Side-chain changes in a minibinder against YoeB

The surface that the binder covers on YoeB, a putative mRNA interferase from Gammaproteobacteria, consists of a helix face, the loop after it and part of a nearby strand. It offers lysines and arginines, several other polar side chains and a little hydrophobic surface from isoleucine.

Target sequence: MYQLKVTDKFNADLDKIEKTNKKLLRKIDNLLIDTKQNPRTGIGKPERLKYYSTREIYSRRIDREHRLVYEILEDKTIVILLTAFGHYSSNSKYIAKIV

Starting binder, a helical design of 84 residues: ASEELVEQFIAFFEKEMKKTIEDLIESDDPDDEEDVLTLGVKLFGQATGIEAVKDPAVREELKAAMRKRINEKREAYKARKAAQ

Folding the sequences together gives this model.
Amino acid sequence: MYQLKVTDKFNADLDKIEKTNKKLLRKIDNLLIDTKQNPRTGIGKPERLKYYSTREIYSRRIDREHRLVYEILEDKTIVILLTAFGHYSSNSKYIAKIV
Amino acid sequence: ASEELVEQFIAFFEKEMKKTIEDLIESDDPDDEEDVLTLGVKLFGQATGIEAVKDPAVREELKAAMRKRINEKREAYKARKAAQ
């Protein structure tokens, strides 16, 4: 089972979701439960983001507008939670800078 | 899957995912329902250790049974809202 590590951006994204569509917080929690156990497969149609080939980054669907984006650090058994608000194409600049 | 296994799964699902079911009943997004059912079957297999739950055909049968239960709850919810 992987340990989840949060980023400031991810926490800010959760705050925005709470203010705009609070029900999505439970959907995100369910996605995180599954991600901890199997970060590469499962619910939310996990998809590896190919533009970060040196980094292992995945996206899961929250709804039509939002994606859960995270990076897998397999050697440490850690998943770093990167973003939760908006689509991963809109967040590409933030994802590239967060290491 | 036996009738007893299905009943055990439905009881587990309704207990462990109560709030998620409540949210799902108000939602019509089919992607949400499939994900909730998939997670529920996985958690049920982990909690009980029942070997039969590893079989994909059994998993789909359990999901179908719970999908039917969710639809019944959704129809009851709509009927109560219409009576207000």
């Amino acid at each position: 089972m992987y340990q989840l590590k949060v980023t400031d951006k991810f926490n800010a994204d959760l705050d925005k979701i709470e203010k705009t569509n609070k029900k999505l917080l439970r959907k995100i929690d369910n996605l995180l439960i599954d991600t901890k156990q199997n970060p590469r497969t499962g619910i939310g149609k996990p998809e590896r983001l190919k533009y970060y080939s040196t980094r292992e980054i995945y996206s899961r669907r929250i709804d039509r507008e939002h994606r859960l984006v995270y990076e897998i650090l397999e050697d440490k058994t850690i998943v770093i939670l990167l973003t939760a608000f908006g689509h991963y194409s809109s967040n590409s600049k933030y994802i590239a800078k967060i290491v | 899957a036996s009738e007893e296994l299905v009943e055990q799964f439905i009881a587990f699902f309704e207990k462990e995912m109560k709030k998620t079911i409540e949210d799902l009943i108000e939602s019509d997004d089919p992607d949400d329902e499939e994900d909730v059912l998939t997670l529920g079957v996985k958690l049920f297999g982990q909690a009980t250790g029942i070997e039969a739950v590893k079989d994909p055909a059994v998993r789909e049968e359990l999901k179908a049974a719970m999908r039917k239960r969710i639809n019944e709850k959704r129809e009851a919810y709509k009927a109560r809202k219409a009576a207000q």

All structures and binding outcomes described here are computed predictions rather than laboratory measurements.

At the start, the binder's first helix lies against the target's Lys23, Arg26 and Asn30. Its second helix runs from the target's Lys45 and Arg61, past Ile43, to Asp34 and Gln37. Every change is in the binder, and each mutant is made from the best design so far and compared with it.

The first mutant, Asp23Glu with Thr38Arg and Lys42Glu, is predicted to destabilize the complex greatly. In the starting binder, Asp23 forms a salt bridge with target Arg26, Thr38 rests on target Ile43, and Lys42 pairs with target Asp34 while hydrogen bonding to target Gln37 and Asn38. The mutant cannot be placed reliably on YoeB, so the loss cannot be traced to one site.

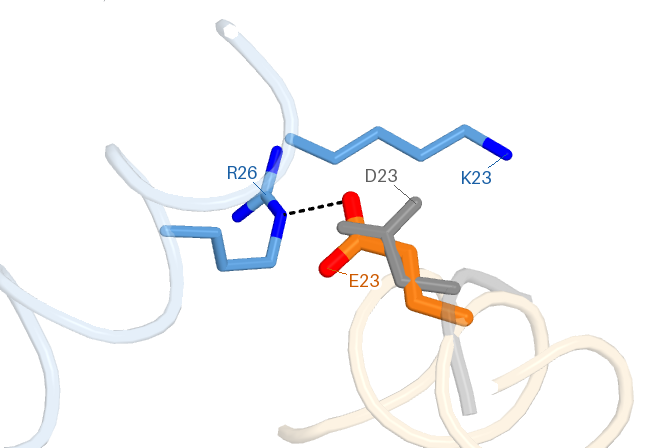
Asp23Glu beside target Lys23 and Arg26, with the old side chain gray, the new one orange and target residues blue. In every panel, a dashed line is a polar contact in that particular model; a bond that most other predictions lack is treated as absent in the text.

Relative to the starting design, Asp23His, Asp29Lys and Gln46Met make the predicted interaction far weaker. The old aspartates pair with target Arg26 and Arg61, and the glutamine hydrogen bonds to target Gln37. No dependable arrangement emerges for the mutant, though trading two acids for histidine and lysine plausibly suits this basic surface poorly.

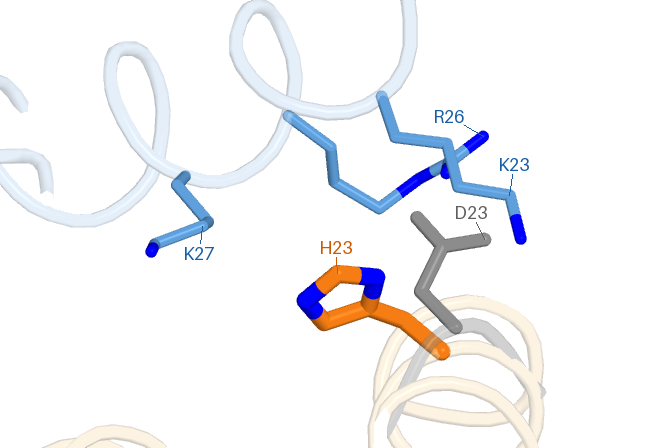
Asp23His, overlaid on the earlier pose, with target Lys23, Arg26 and Lys27.

With Asp31Glu and Gly40Ala, the target is expected to be held more tightly. Early in the binder's second helix, Glu31 keeps the aspartate's salt bridges to target Lys45 and Arg61 and now also packs against both, presumably through its longer reach. Binder position 40 makes no lasting contact either way, although alanine may steady the helix. Either change could be responsible, and both are carried forward.

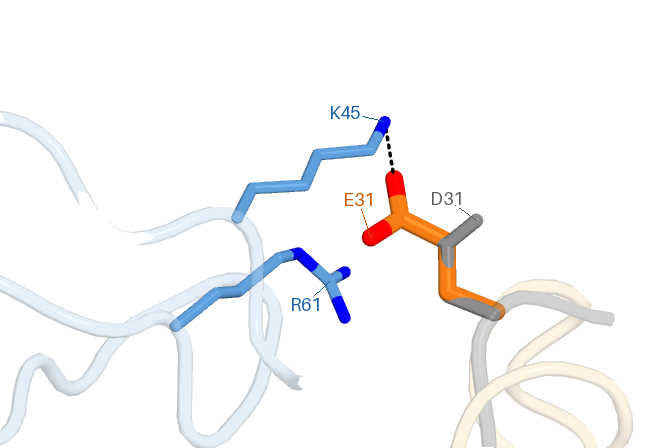
Asp31Glu with target Lys45 and Arg61.

For Ile10Ser, Lys19Glu and Ala57Glu, the computed change in binding is an increase. Position 19, in the binder's first helix, lies against target Arg26 before and after, so reversing its charge probably replaces repulsion with attraction. The other two sites make no regular contact with YoeB, and their share is unknown. All three changes are kept, although binder Thr20 loses its hydrogen bond to target Asn30.

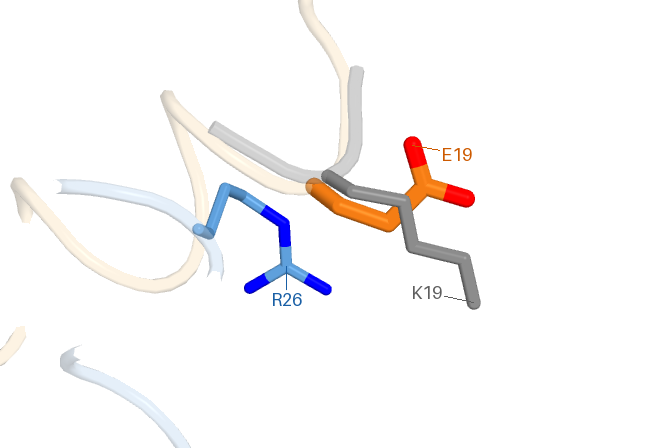
Lys19Glu with target Arg26.

The model says that Glu19Asp, Leu39Phe and Gln46Ile weaken the interface severely. They shorten the acid facing target Arg26, enlarge the leucine seated on target Asn30 and Ile43, and remove the amide that bonds to target Gln37. The mutant's placement is too uncertain to show what replaces those contacts.

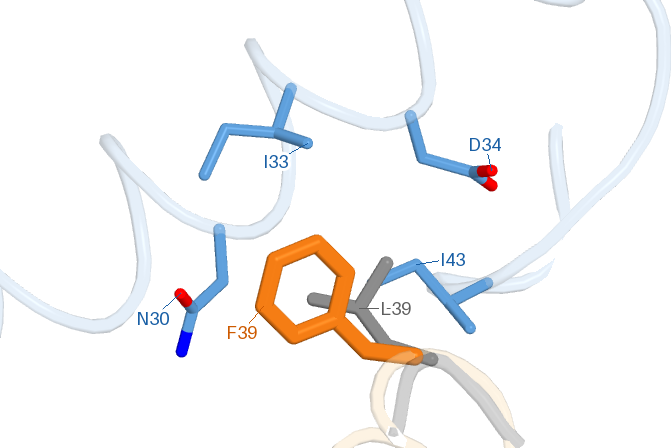
Leu39Phe, overlaid on the earlier pose, with target Asn30, Ile33, Asp34 and Ile43.

With Glu26Asp, Asp35Glu and Leu43Ile, predicted affinity falls sharply. Beforehand, binder Glu26 pairs with target Lys23, binder Asp35 lies on target Ile43 and hydrogen bonds to the backbone of target Gly44, and binder Leu43 grazes target Ile33 and Gln37. Charge is conserved, which suggests that length or branching matters, but there is no trustworthy bound structure to check.

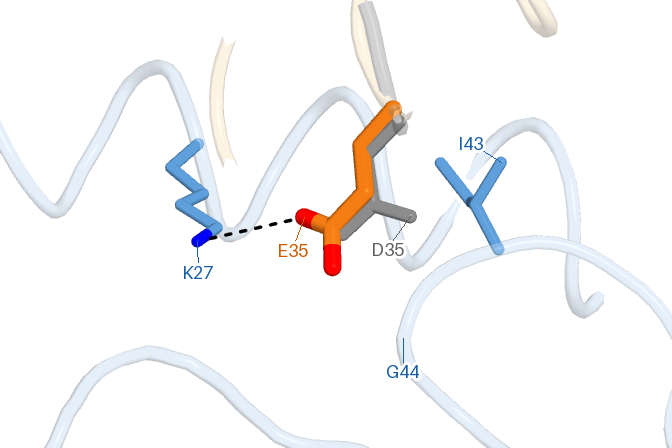
Asp35Glu with target Lys27, Ile43 and Gly44.

Glu19Tyr, Asp23Trp and Leu39Lys greatly destabilize the modelled complex, leaving the binder's position unresolved. Both acids beside target Arg26 become bulky aromatics, and a charge replaces the leucine on target Asn30 and Ile43. Lost attraction, crowding and poorer hydrophobic packing are all possible causes.

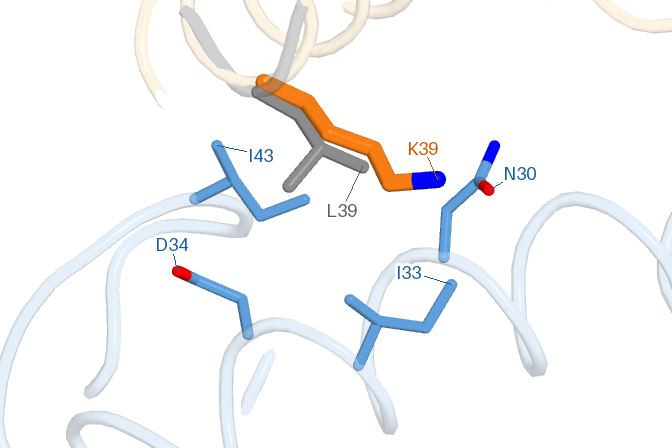
Leu39Lys, overlaid on the earlier pose, with target Asn30, Ile33, Asp34 and Ile43.

Relative to the best design so far, Thr20Asn, Ser27Asp and Lys78Arg make the predicted interaction stronger, and all are carried forward. In the binder, Asn20 only brushes target Arg26 and Asn30, as threonine does, the loop residue Asp27 comes just within reach of target Lys23, and position 78 stays out of steady contact. Binder Asp35 gains a salt bridge to target Lys27, but binder Asp29 loses its bridges to target Lys27 and Arg61, and binder Glu31 stops packing against that arginine. These mixed contacts do not explain the gain.

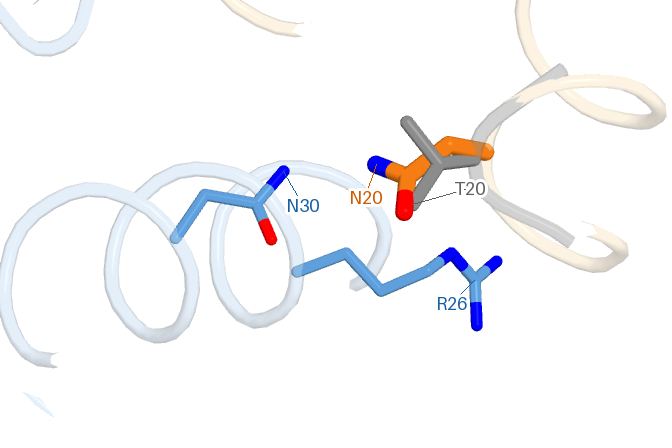
Thr20Asn with target Arg26 and Asn30.

Should Asn20Gln, Asp23Ser and Leu39His be adopted, the target is expected to be held far more weakly. Binder Ser23 touches target Arg26 without the aspartate's salt bridge, and binder Gln20 remains peripheral. The more polar histidine sits on target Gly42 and Ile43 instead of Asn30 and Ile43. The whole binder shifts, and its Asp35 loses both the bridge to target Lys27 and the packing on target Ile43, which may add to the cost.

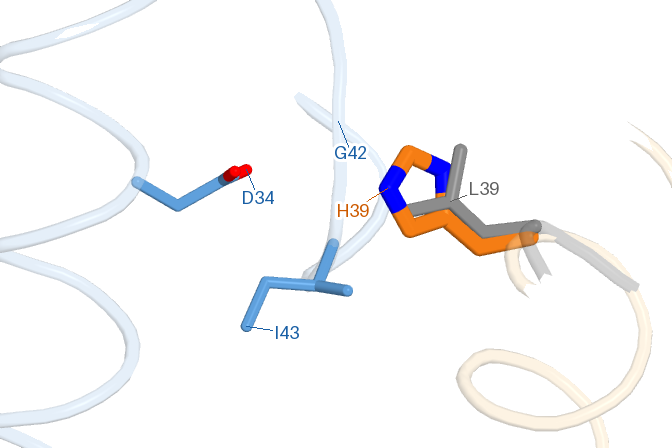
Leu39His, with the old binder overlaid on the new pose, beside target Asp34, Gly42 and Ile43.

For Asp32Glu, Asp35Glu and Leu39Phe, computed binding shows a large decrease. Both lengthened acids give up their salt bridges to target Lys27, and the hydrogen bond to the backbone of target Gly44 passes from binder position 35 to 32. The phenylalanine spreads over target Asn30, Ile33, Asp34 and Ile43, but the binder moves and its Glu19 and Asp23 no longer pair with target Arg26. The larger side chains seem to push the surfaces out of register.

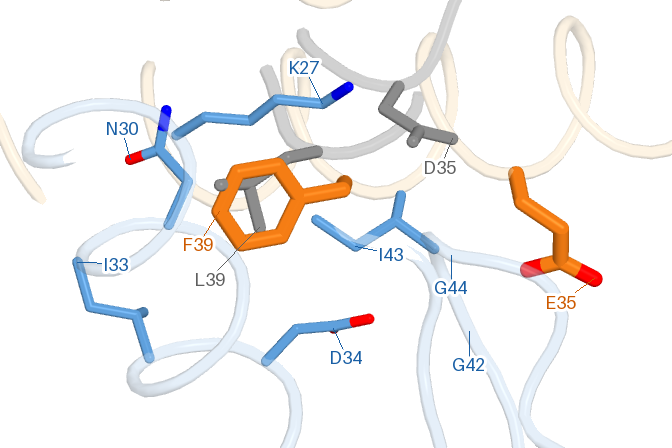
Leu39Phe and Asp35Glu with target Lys27, Asn30, Ile33, Asp34, Gly42, Ile43 and Gly44.

According to the model, Asp23Ala and Lys42Glu leave the interface about as strong as before, and they are not kept. The alanine touches target Arg26 without a salt bridge, and the glutamate retains none of the lysine's bonds to target Asp34, Gln37 and Asn38. Binder Glu19 and Asp32 lose their bridges too. New bonds may compensate, from binder Asn20 to target Arg26 and Asn30 and from binder Asp29 to target Lys27. Neither replaced residue therefore appears indispensable.

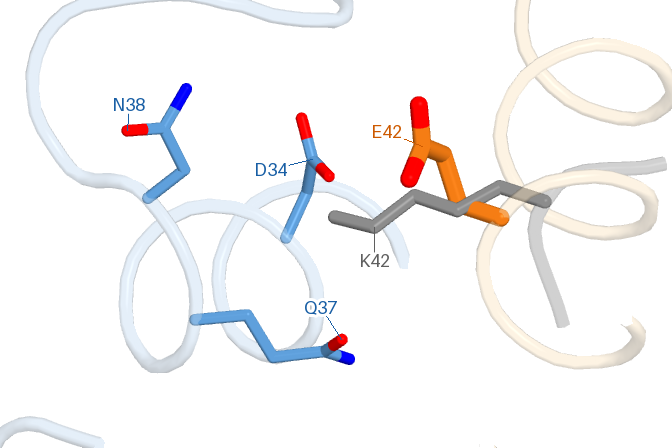
Lys42Glu with target Asp34, Gln37 and Asn38.

With Asp23Met, Asp32Pro and Gln46Arg, predicted affinity drops steeply. Methionine lies against target Arg26 but cannot pair with its charge, proline gives up the bridge to target Lys27, and arginine merely skims target Met1 and Gln37 in place of the glutamine's hydrogen bond. Binder Asp35 also loses its bond to target Gly44, and binder Leu39 its packing on target Ile43, suggesting that the second helix is less well seated.

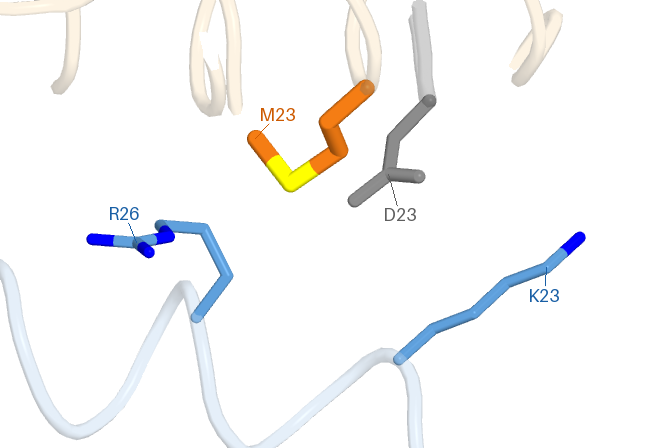
Asp23Met with target Lys23 and Arg26.

Glu31Tyr and Gln46Leu are predicted to destabilize the complex greatly. Tyrosine rests against target Lys45 and Arg61 but lacks the glutamate's salt bridge to the arginine. The leucine side chain cannot hydrogen bond to target Gln37, which also loses its bond from binder Lys42. Packing apparently does not make up for the polar contacts lost at the two ends of this helix.

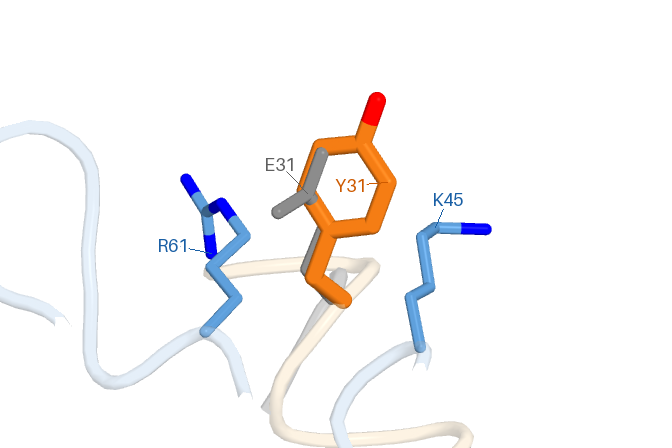
Glu31Tyr with target Lys45 and Arg61.

Compared with the best design so far, Leu39Phe and Lys42Phe make the modelled interaction far weaker, with no clear docking position. Rings replace the leucine on target Asn30 and Ile43 and the lysine bonded to target Asp34, Gln37 and Asn38. Since an earlier mutant tolerates losing that lysine, aromatic bulk is a plausible cause, though neither change is tested alone.

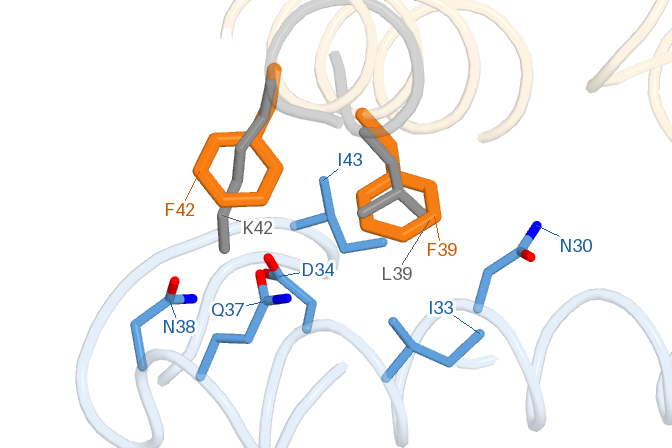
Leu39Phe and Lys42Phe with target Asn30, Ile33, Asp34, Gln37, Asn38 and Ile43.

If Lys18Pro, Asn20Asp and Gly45Ala are adopted, the target is expected to be held more weakly. The contacts do not account for this, since the aspartate turns a marginal touch into packing and a salt bridge with target Arg26 and a hydrogen bond to target Asn30. Neither of the other sites engages YoeB steadily, but proline lacks a backbone amide hydrogen and may disrupt the binder's first helix.

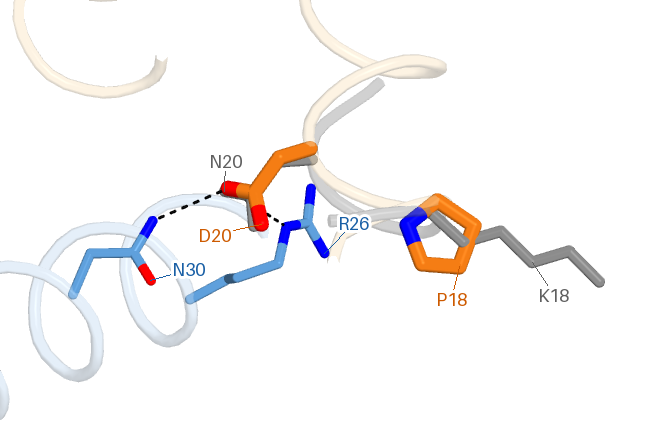
Asn20Asp and Lys18Pro with target Arg26 and Asn30.

For Lys15Glu, Glu19Leu and Arg69Tyr, the predicted effect on binding is a large decrease. By this stage binder Glu19 both lies against target Arg26 and forms a salt bridge with it, and leucine preserves only the packing. That loss may contribute, as may indirect effects from the other two sites, which have no persistent target contact before or after.

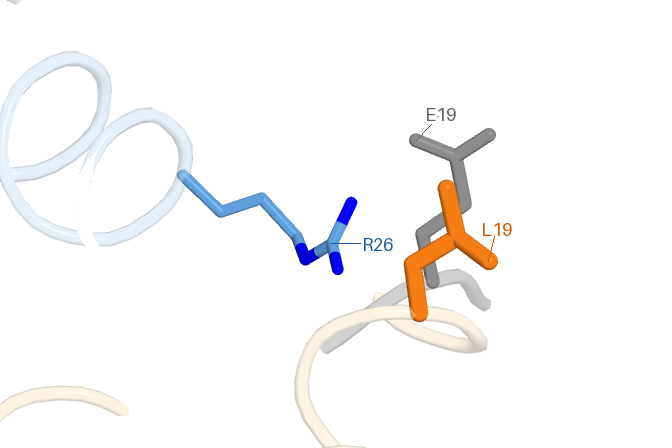
Glu19Leu with target Arg26.

In the model, Met17Leu and Glu31Trp weaken the interface severely. The leucine loses the methionine's faint contact with target Asn30, and the tryptophan leans on target Lys45 instead of pairing with target Arg61. Taken with the earlier tyrosine, this suggests that binder position 31 is better served by an acid than a ring.

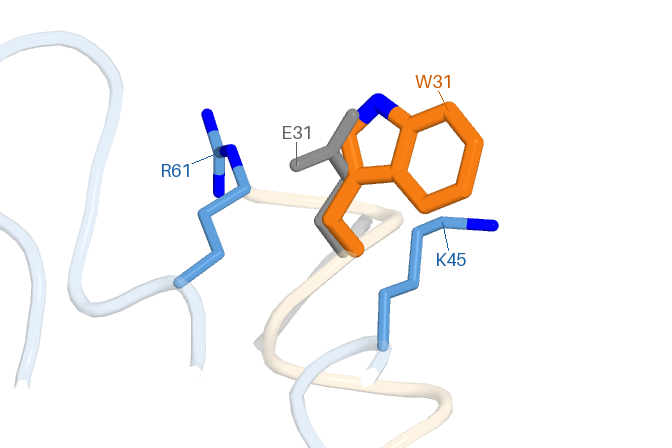
Glu31Trp with target Lys45 and Arg61.

With Glu22Ala, Val36Leu and Asn71Glu, computed affinity falls a long way. Binder position 36 only grazes target Asn30 with either side chain, and the other two sites have no regular partner on YoeB. The contacts leave this result unexplained.

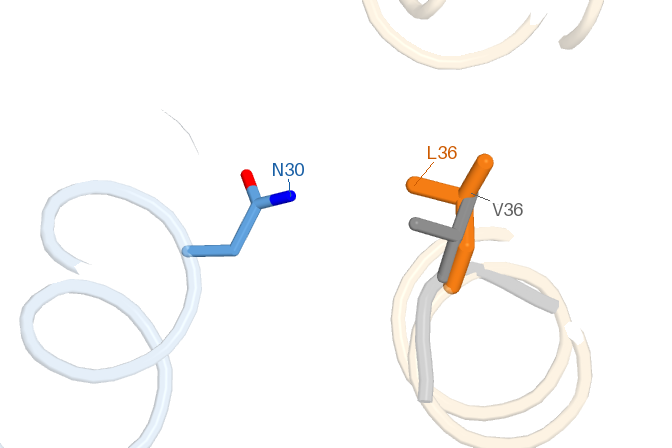
Val36Leu with target Asn30.

The best design overall carries Ile10Ser, Lys19Glu, Thr20Asn, Ser27Asp, Asp31Glu, Gly40Ala, Ala57Glu and Lys78Arg. It is predicted to bind far better than the starting design, and its interface is modelled with confidence.

Final sequence: ASEELVEQFSAFFEKEMKENIEDLIEDDDPEDEEDVLTLAVKLFGQATGIEAVKDPEVREELKAAMRKRINEKREAYRARKAAQ

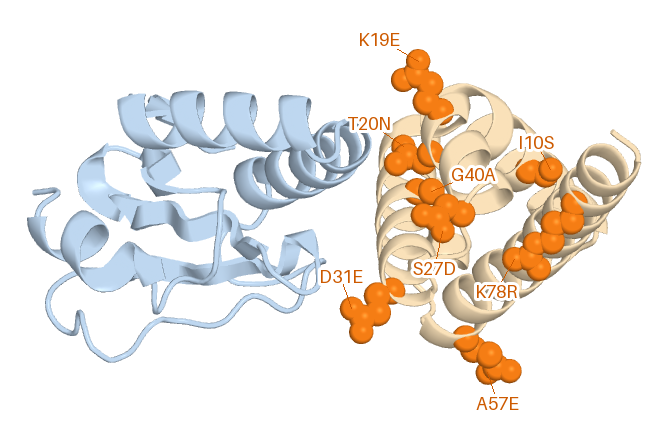
The whole final complex, with the target pale blue, the binder pale orange and side chains that differ from the start as orange spheres.

The predictions favor a binder that meets YoeB's basic surface with well-placed acids: glutamate at 19 for target Arg26, glutamate at 31 for target Arg61, and aspartates at 32 and 35 for target Lys27, the latter also bonding to the backbone of target Gly44. They favor modest side chains over target Ile43, supplied by binder Thr38 and Leu39, and glutamine at 46 for target Gln37. Binder Asp23 and Lys42 add salt bridges to target Arg26 and Asp34, respectively, but one joint replacement is tolerated.

Because every mutant combines changes, these preferences are inferences. With that limit, the predictions argue against aromatic rings at binder position 31, a longer acid at 35, phenylalanine, histidine or lysine at 39, loss of the amide at 46, and proline in the helices that face the target.